Nanobody variants against Propionibacterium acylphosphatase

The target is acylphosphatase from Propionibacterium: MTRTMNGMATHTALKVTVHGRVQGVGFRWECSMRARELGISGWVRNRADGCVEAHFEGDRPALDQMLEWVHEGPGYASVTAVDVDLVPAEGMRSFSVE

The starting nanobody, numbered sequentially along its chain: QVQLQQSGGGLVQAGGSLRLSCAASGRTRRINIMGWFRQAPGKEREFVGGIRRIFGDITYADSVRGRFTISRDDAKATVYLQMNSLKPEDTAVYYCATATGPRISSNAEDYDIWGQGTQVTVSS

All structures and binding changes here were computed, not measured in the lab.

The first variant, R52A in the nanobody's CDR2, was predicted to bind more weakly than the starting design, which remained the reference. R52 had formed a salt bridge with D64 on a target helix, while lying close to the target's like-charged R60. Alanine made no steady contact, so the bridge was probably worth more than the repulsion cost.

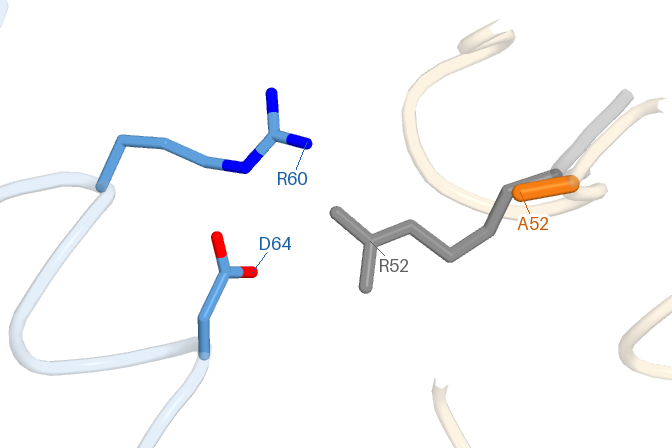
R52A near target R60 and D64, with the old side chain gray, the new one orange and target residues blue. In every panel, a dashed line is a polar contact in that particular model; the text counts only contacts that most of the models share.

With I54L and F55L together, also in CDR2, predicted binding was far weaker. I54 had rested on the target's V84, D85 and L86 strand, and F55 against its L14 and R60. The variant could not be placed with confidence, suggesting that greasy side chains alone are not enough here and shape matters.

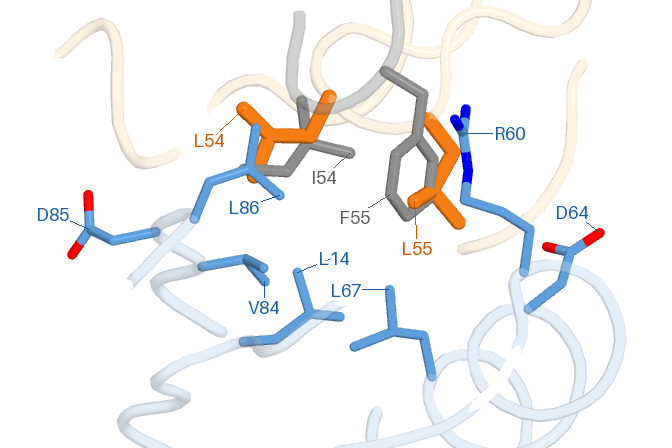
I54L and F55L near target L14, R60, V84 and L86.

I54V with F55N was likewise predicted to bind much more weakly, again without a reliable pose. Valine shortens the side chain facing the target strand, and asparagine puts a polar amide where a ring had covered target L14. Either could have been responsible.

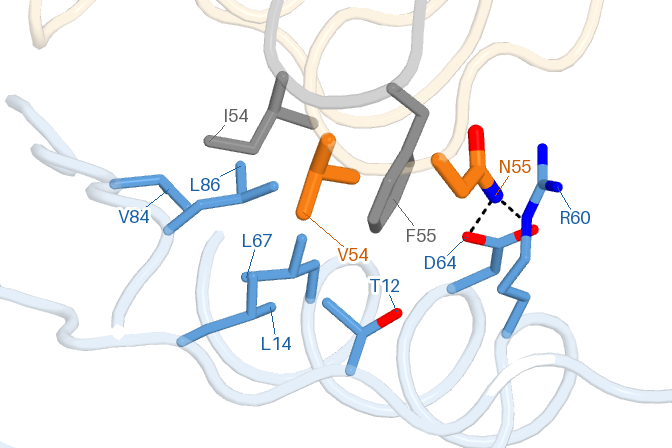
I54V and F55N near target L14, R60, V84 and L86.

F55H alone was predicted to bind far more weakly, and the model settled on no convincing complex. Histidine keeps a flat ring but is smaller and more polar. Taken with the leucine and asparagine variants, this suggests that the surface at target L14 and R60 prefers a large, nonpolar aromatic.

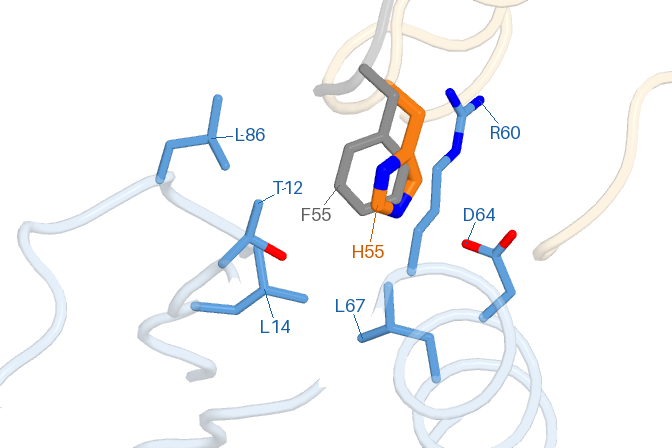
F55H near target L14 and R60.

R52Y weakened predicted binding. The tyrosine only grazed target L67, and the salt bridge to D64 was gone. As with alanine, the missing positive charge is the likely explanation, and bulk did not replace it.

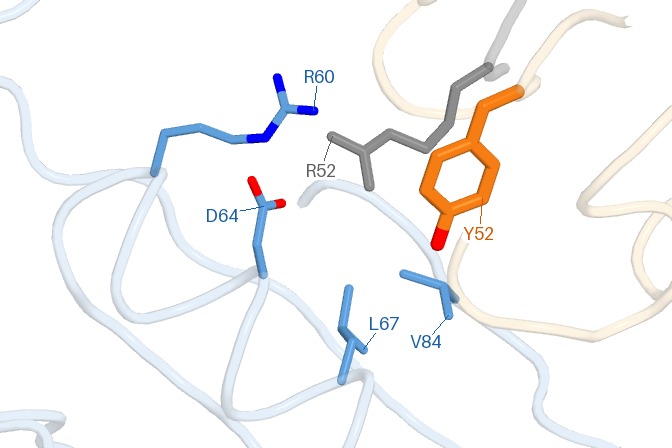
R52Y near target R60, D64 and L67.

The variant combining M34I in CDR1 with P102W in CDR3 was predicted to bind more tightly and became the reference. Position 34 made no steady target contact before or after. P102 had sat on L67, E68 and H71 of the target helix; tryptophan kept L67 and H71, packed against V84 and D64, and hydrogen-bonded to D64. Binder R29 also gained a salt bridge to target D85, while binder T100 lost its backbone hydrogen bond to H71. The indole's reach from helix to strand is a plausible benefit, though neither edit was tested alone.

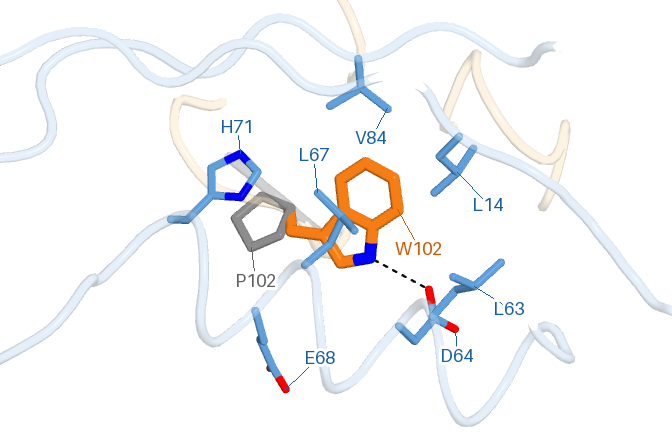
P102W near target D64, L67, H71 and V84.

G101Q with R103H, both in CDR3, gave weaker predicted binding. G101 had brushed target H71, whereas glutamine found no steady partner. Histidine still packed on target E68 but replaced arginine's salt bridge with a hydrogen bond, probably a poorer match for a carboxylate. A new hydrogen bond from binder N32 to H71 did not make up the difference.

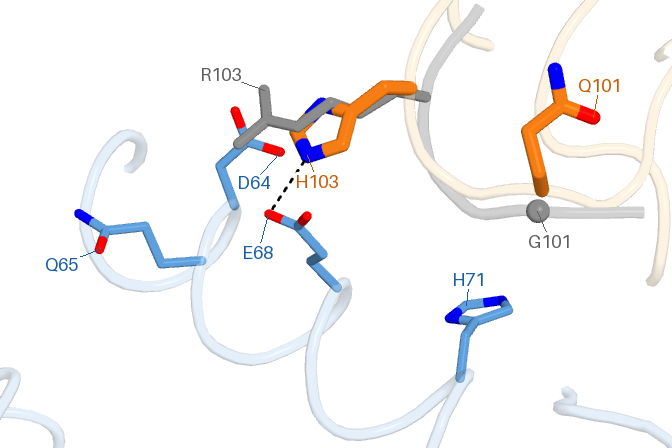
G101Q and R103H near target E68 and H71.

R52G was also predicted to bind more weakly. The bridge to target D64 disappeared, and binder I54 and W102 slipped off target L86 and V84, respectively. New contacts elsewhere, including a salt bridge from binder R53 to target D85, did not compensate. Alanine, tyrosine and glycine thus all pointed to the value of a cation at 52.

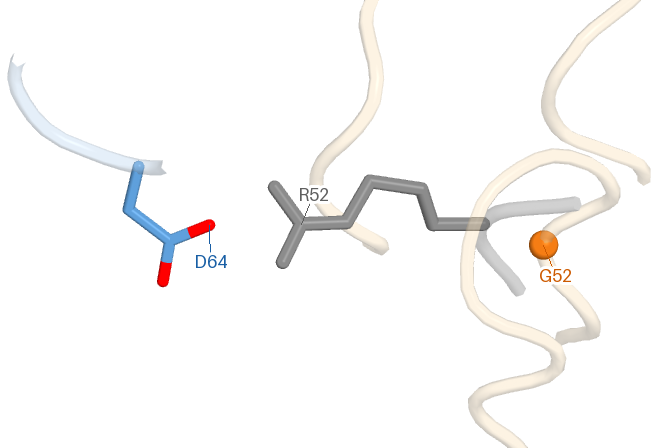
R52G near target D64.

Combining R53F, I54V and W102P made predicted binding much weaker. R53 had hydrogen-bonded to the backbone of target V84, which a phenylalanine side chain cannot do. Valine held only V84 of isoleucine's three strand partners, and proline returned to its original helix contacts. The CDR1 salt bridges rearranged as well, so no single edit can take the blame.

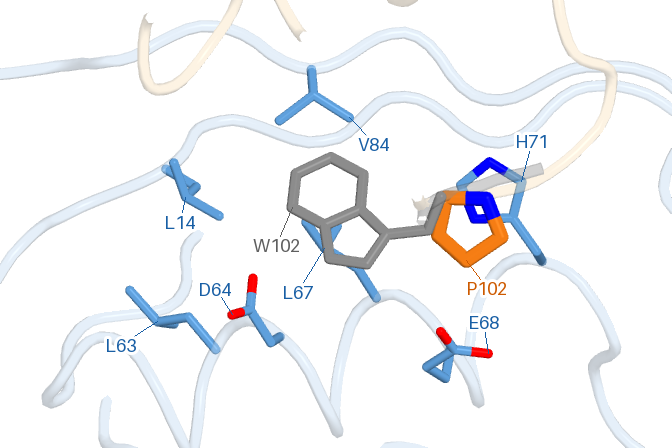
W102P near target D64, L67, E68, H71 and V84.

T100A in CDR3 left predicted binding essentially unchanged, and the reference kept its threonine. T100 had been only in glancing contact with target H71, and alanine hydrogen-bonded to it through the backbone. The threonine side chain apparently contributed little.

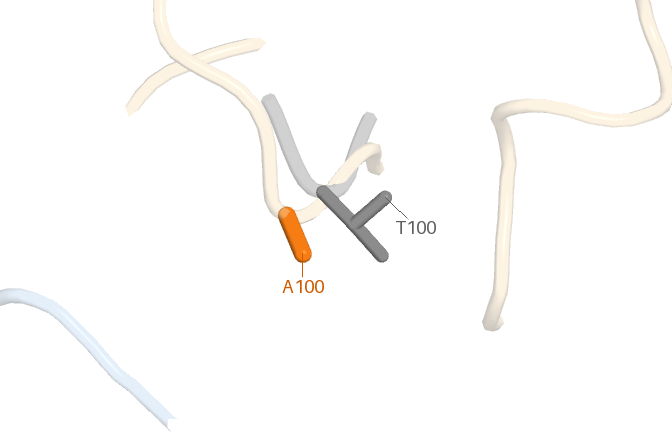
T100A, with no target residue close enough to be drawn.

A variant carrying R53L, T100S and R103K was predicted to bind more weakly. Serine brushed target H71 as threonine had, and lysine preserved both the packing and the salt bridge at target E68. The clearer losses were R53's hydrogen bond to the target V84 backbone and binder R29's bridge to D85, which makes R53L the likeliest, though unproven, cause.

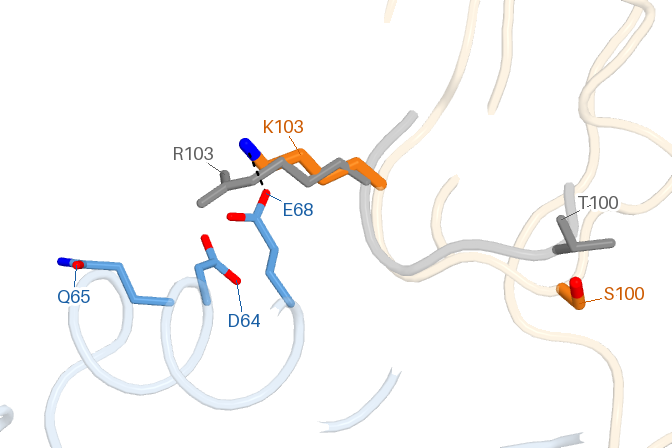
T100S and R103K near target D64, Q65 and E68.

Three adjacent edits, G101F, W102Y and R103P, weakened predicted binding sharply. Phenylalanine made no steady contact, tyrosine kept only target L67 of tryptophan's partners, and proline gave up E68 entirely. Replacing a glycine and adding a proline may also have distorted CDR3. A new salt bridge between binder D57 and target R60 did not offset these losses.

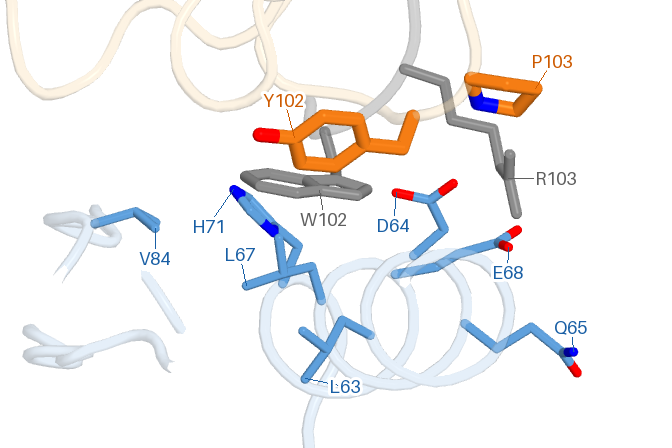
W102Y and R103P near target L67, E68, H71 and V84.

T100N on its own was predicted to bind more tightly and was carried into the reference. Where threonine had merely brushed target H71, asparagine made a backbone hydrogen bond to it, packed on A81 and hydrogen-bonded to the backbone of V82. Binder N32 also bonded to the V82 backbone, while binder F55 and W102 picked up target T12 and L14, respectively. Since alanine had made the H71 bond without benefit, the gain probably came from the amide reaching the strand.

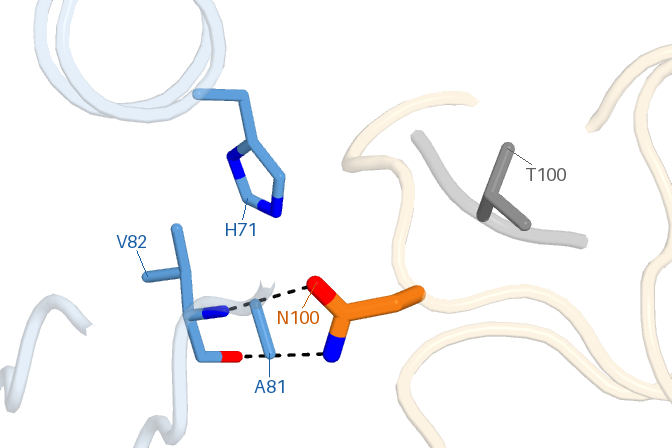
T100N near target H71, A81 and V82.

With R27K, D57Y and W102V, the nanobody was predicted to bind more weakly. Position 27 had no steady contact either way, and Y57 gained packing and a hydrogen bond at target D64. Valine lay on the helix much as proline had, without tryptophan's reach to target L14 and V84. Binder N32 lost its bond to V82, N100 its bond to H71 and F55 its contact with L14, and these wider losses may have outweighed the new contacts.

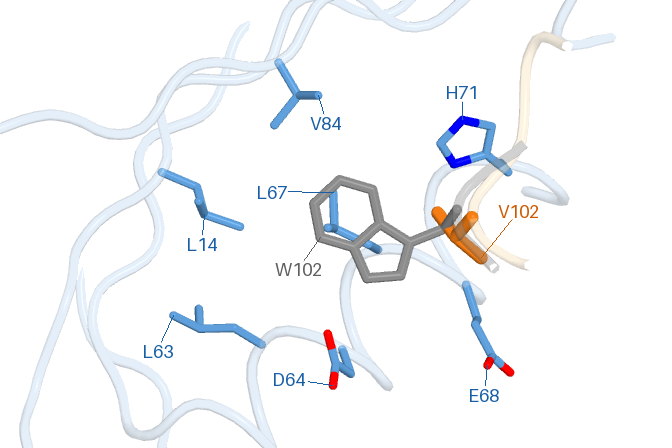
W102V near target L14, L67, E68, H71 and V84.

N32Y, R53Y and I54M together were predicted to bind far more weakly, and no trustworthy pose emerged. N32 and R53 had hydrogen-bonded to the target backbone at V82 and V84, with I54 packed alongside. Two bulky rings and a flexible methionine probably fitted that strand poorly, although their effects cannot be separated.

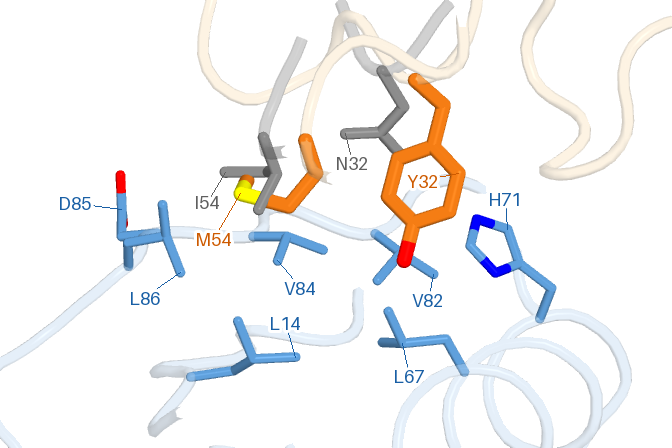
N32Y and I54M near target V82, V84, D85 and L86.

Predicted binding was also much weaker with R52K, I54V and D57F. Lysine kept the bridge to target D64, valine touched V84 and L86 instead of V84 and D85, and position 57 still had no steady partner. Elsewhere, binder F55 shifted from target T12 toward L63 and D64, and binder N100 lost H71 and A81. The modest contact changes at the edited positions do not explain so large a drop.

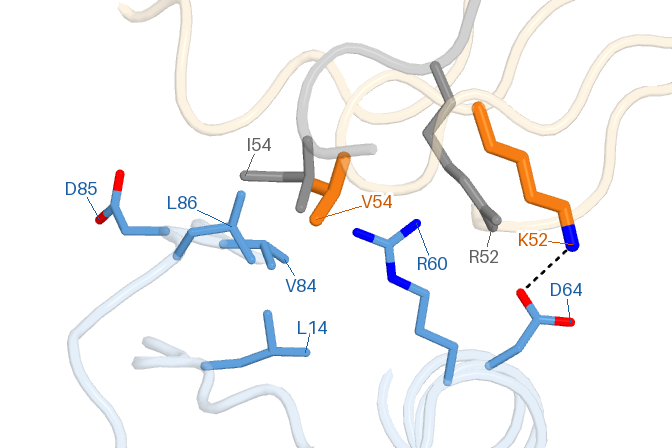
R52K and I54V near target D64, V84, D85 and L86.

The variant with R30S, A99G and W102P was predicted to bind more tightly and became the reference. Serine gave up R30's salt bridge to target D83 and its packing on A81, while neighboring binder R29 now packed on D83. Position 99 had no steady contact in either form, and proline resumed its place on target L67, E68 and H71. The contacts do not account for the gain; glycine may have let CDR3 settle differently, but that was not isolated. Tryptophan was evidently dispensable in this background.

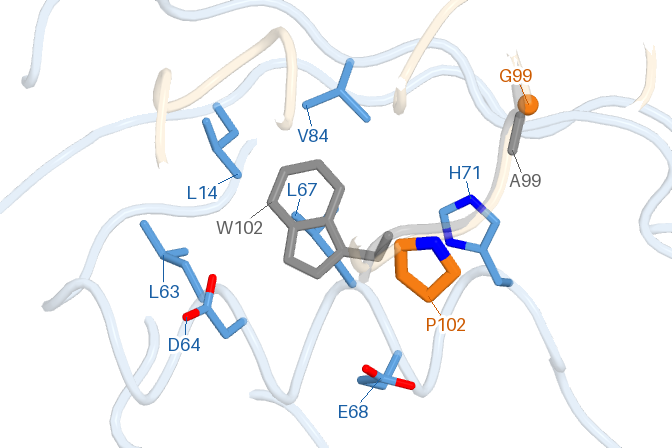
A99G and W102P near target L67, E68, H71 and V84.

I33V, I54V and G101L together gave weaker predicted binding. Position 33 stayed out of steady contact, valine at 54 kept all three strand partners, and L101 made a backbone hydrogen bond to target H71, which glycine had only brushed. However, binder N32 lost its bond to target V82, N100 came off A81 and R29 no longer packed on D83, suggesting a looser fit along the strand.

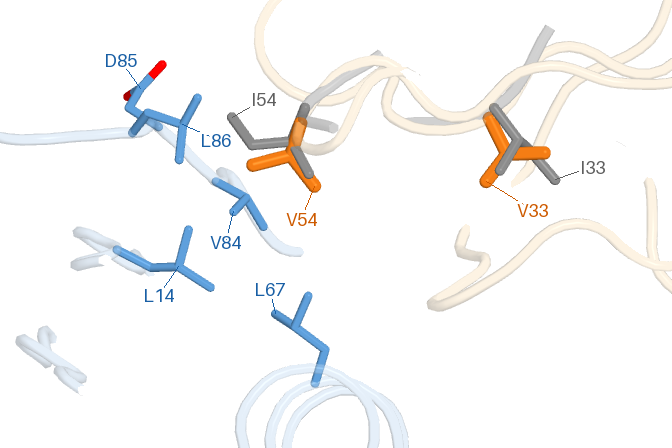
I33V and I54V near target V84, D85 and L86.

The best design therefore carried R30S, M34I, A99G and T100N, with position 102 back to proline, and was predicted to bind far more tightly than the start, with a confidently modelled interface: QVQLQQSGGGLVQAGGSLRLSCAASGRTRSINIIGWFRQAPGKEREFVGGIRRIFGDITYADSVRGRFTISRDDAKATVYLQMNSLKPEDTAVYYCATGNGPRISSNAEDYDIWGQGTQVTVSS

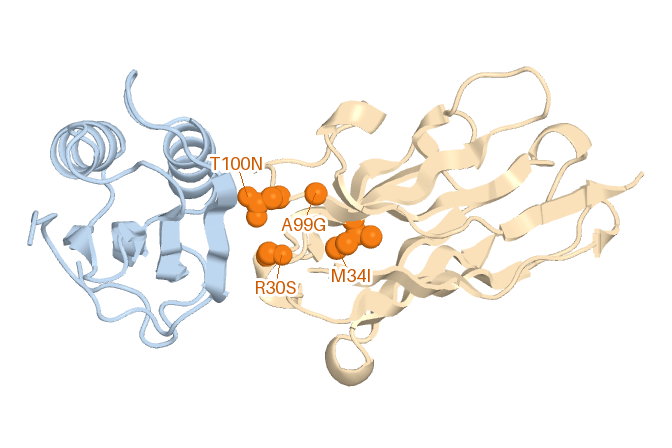
The final complex, with the target pale blue, the binder pale orange and side chains that differ from the start as orange spheres.

The predictions favor a binder that holds both the target's helix and its strand from A81 to L86. On the helix, they favor arginine at binder 52 for D64 and a cation at 103 for E68, with proline or tryptophan at 102 covering L67 and H71, depending on the background. On the strand, they favor side chains that hydrogen-bond to the backbone: N100, the one gain traced to a single edit, along with N32 and R53. In the final model, binder R27 and R29 also paired with the strand's acidic residues, and binder D57 with target R60.

For packing, the predictions favor F55 against target L14 and R60, and I54 along V84 to L86. They argue against removing the charge at 52 or putting a smaller or more polar residue at 55. Every variant that replaced R53, I54 or G101 was also predicted to bind more weakly, although those edits always came with others.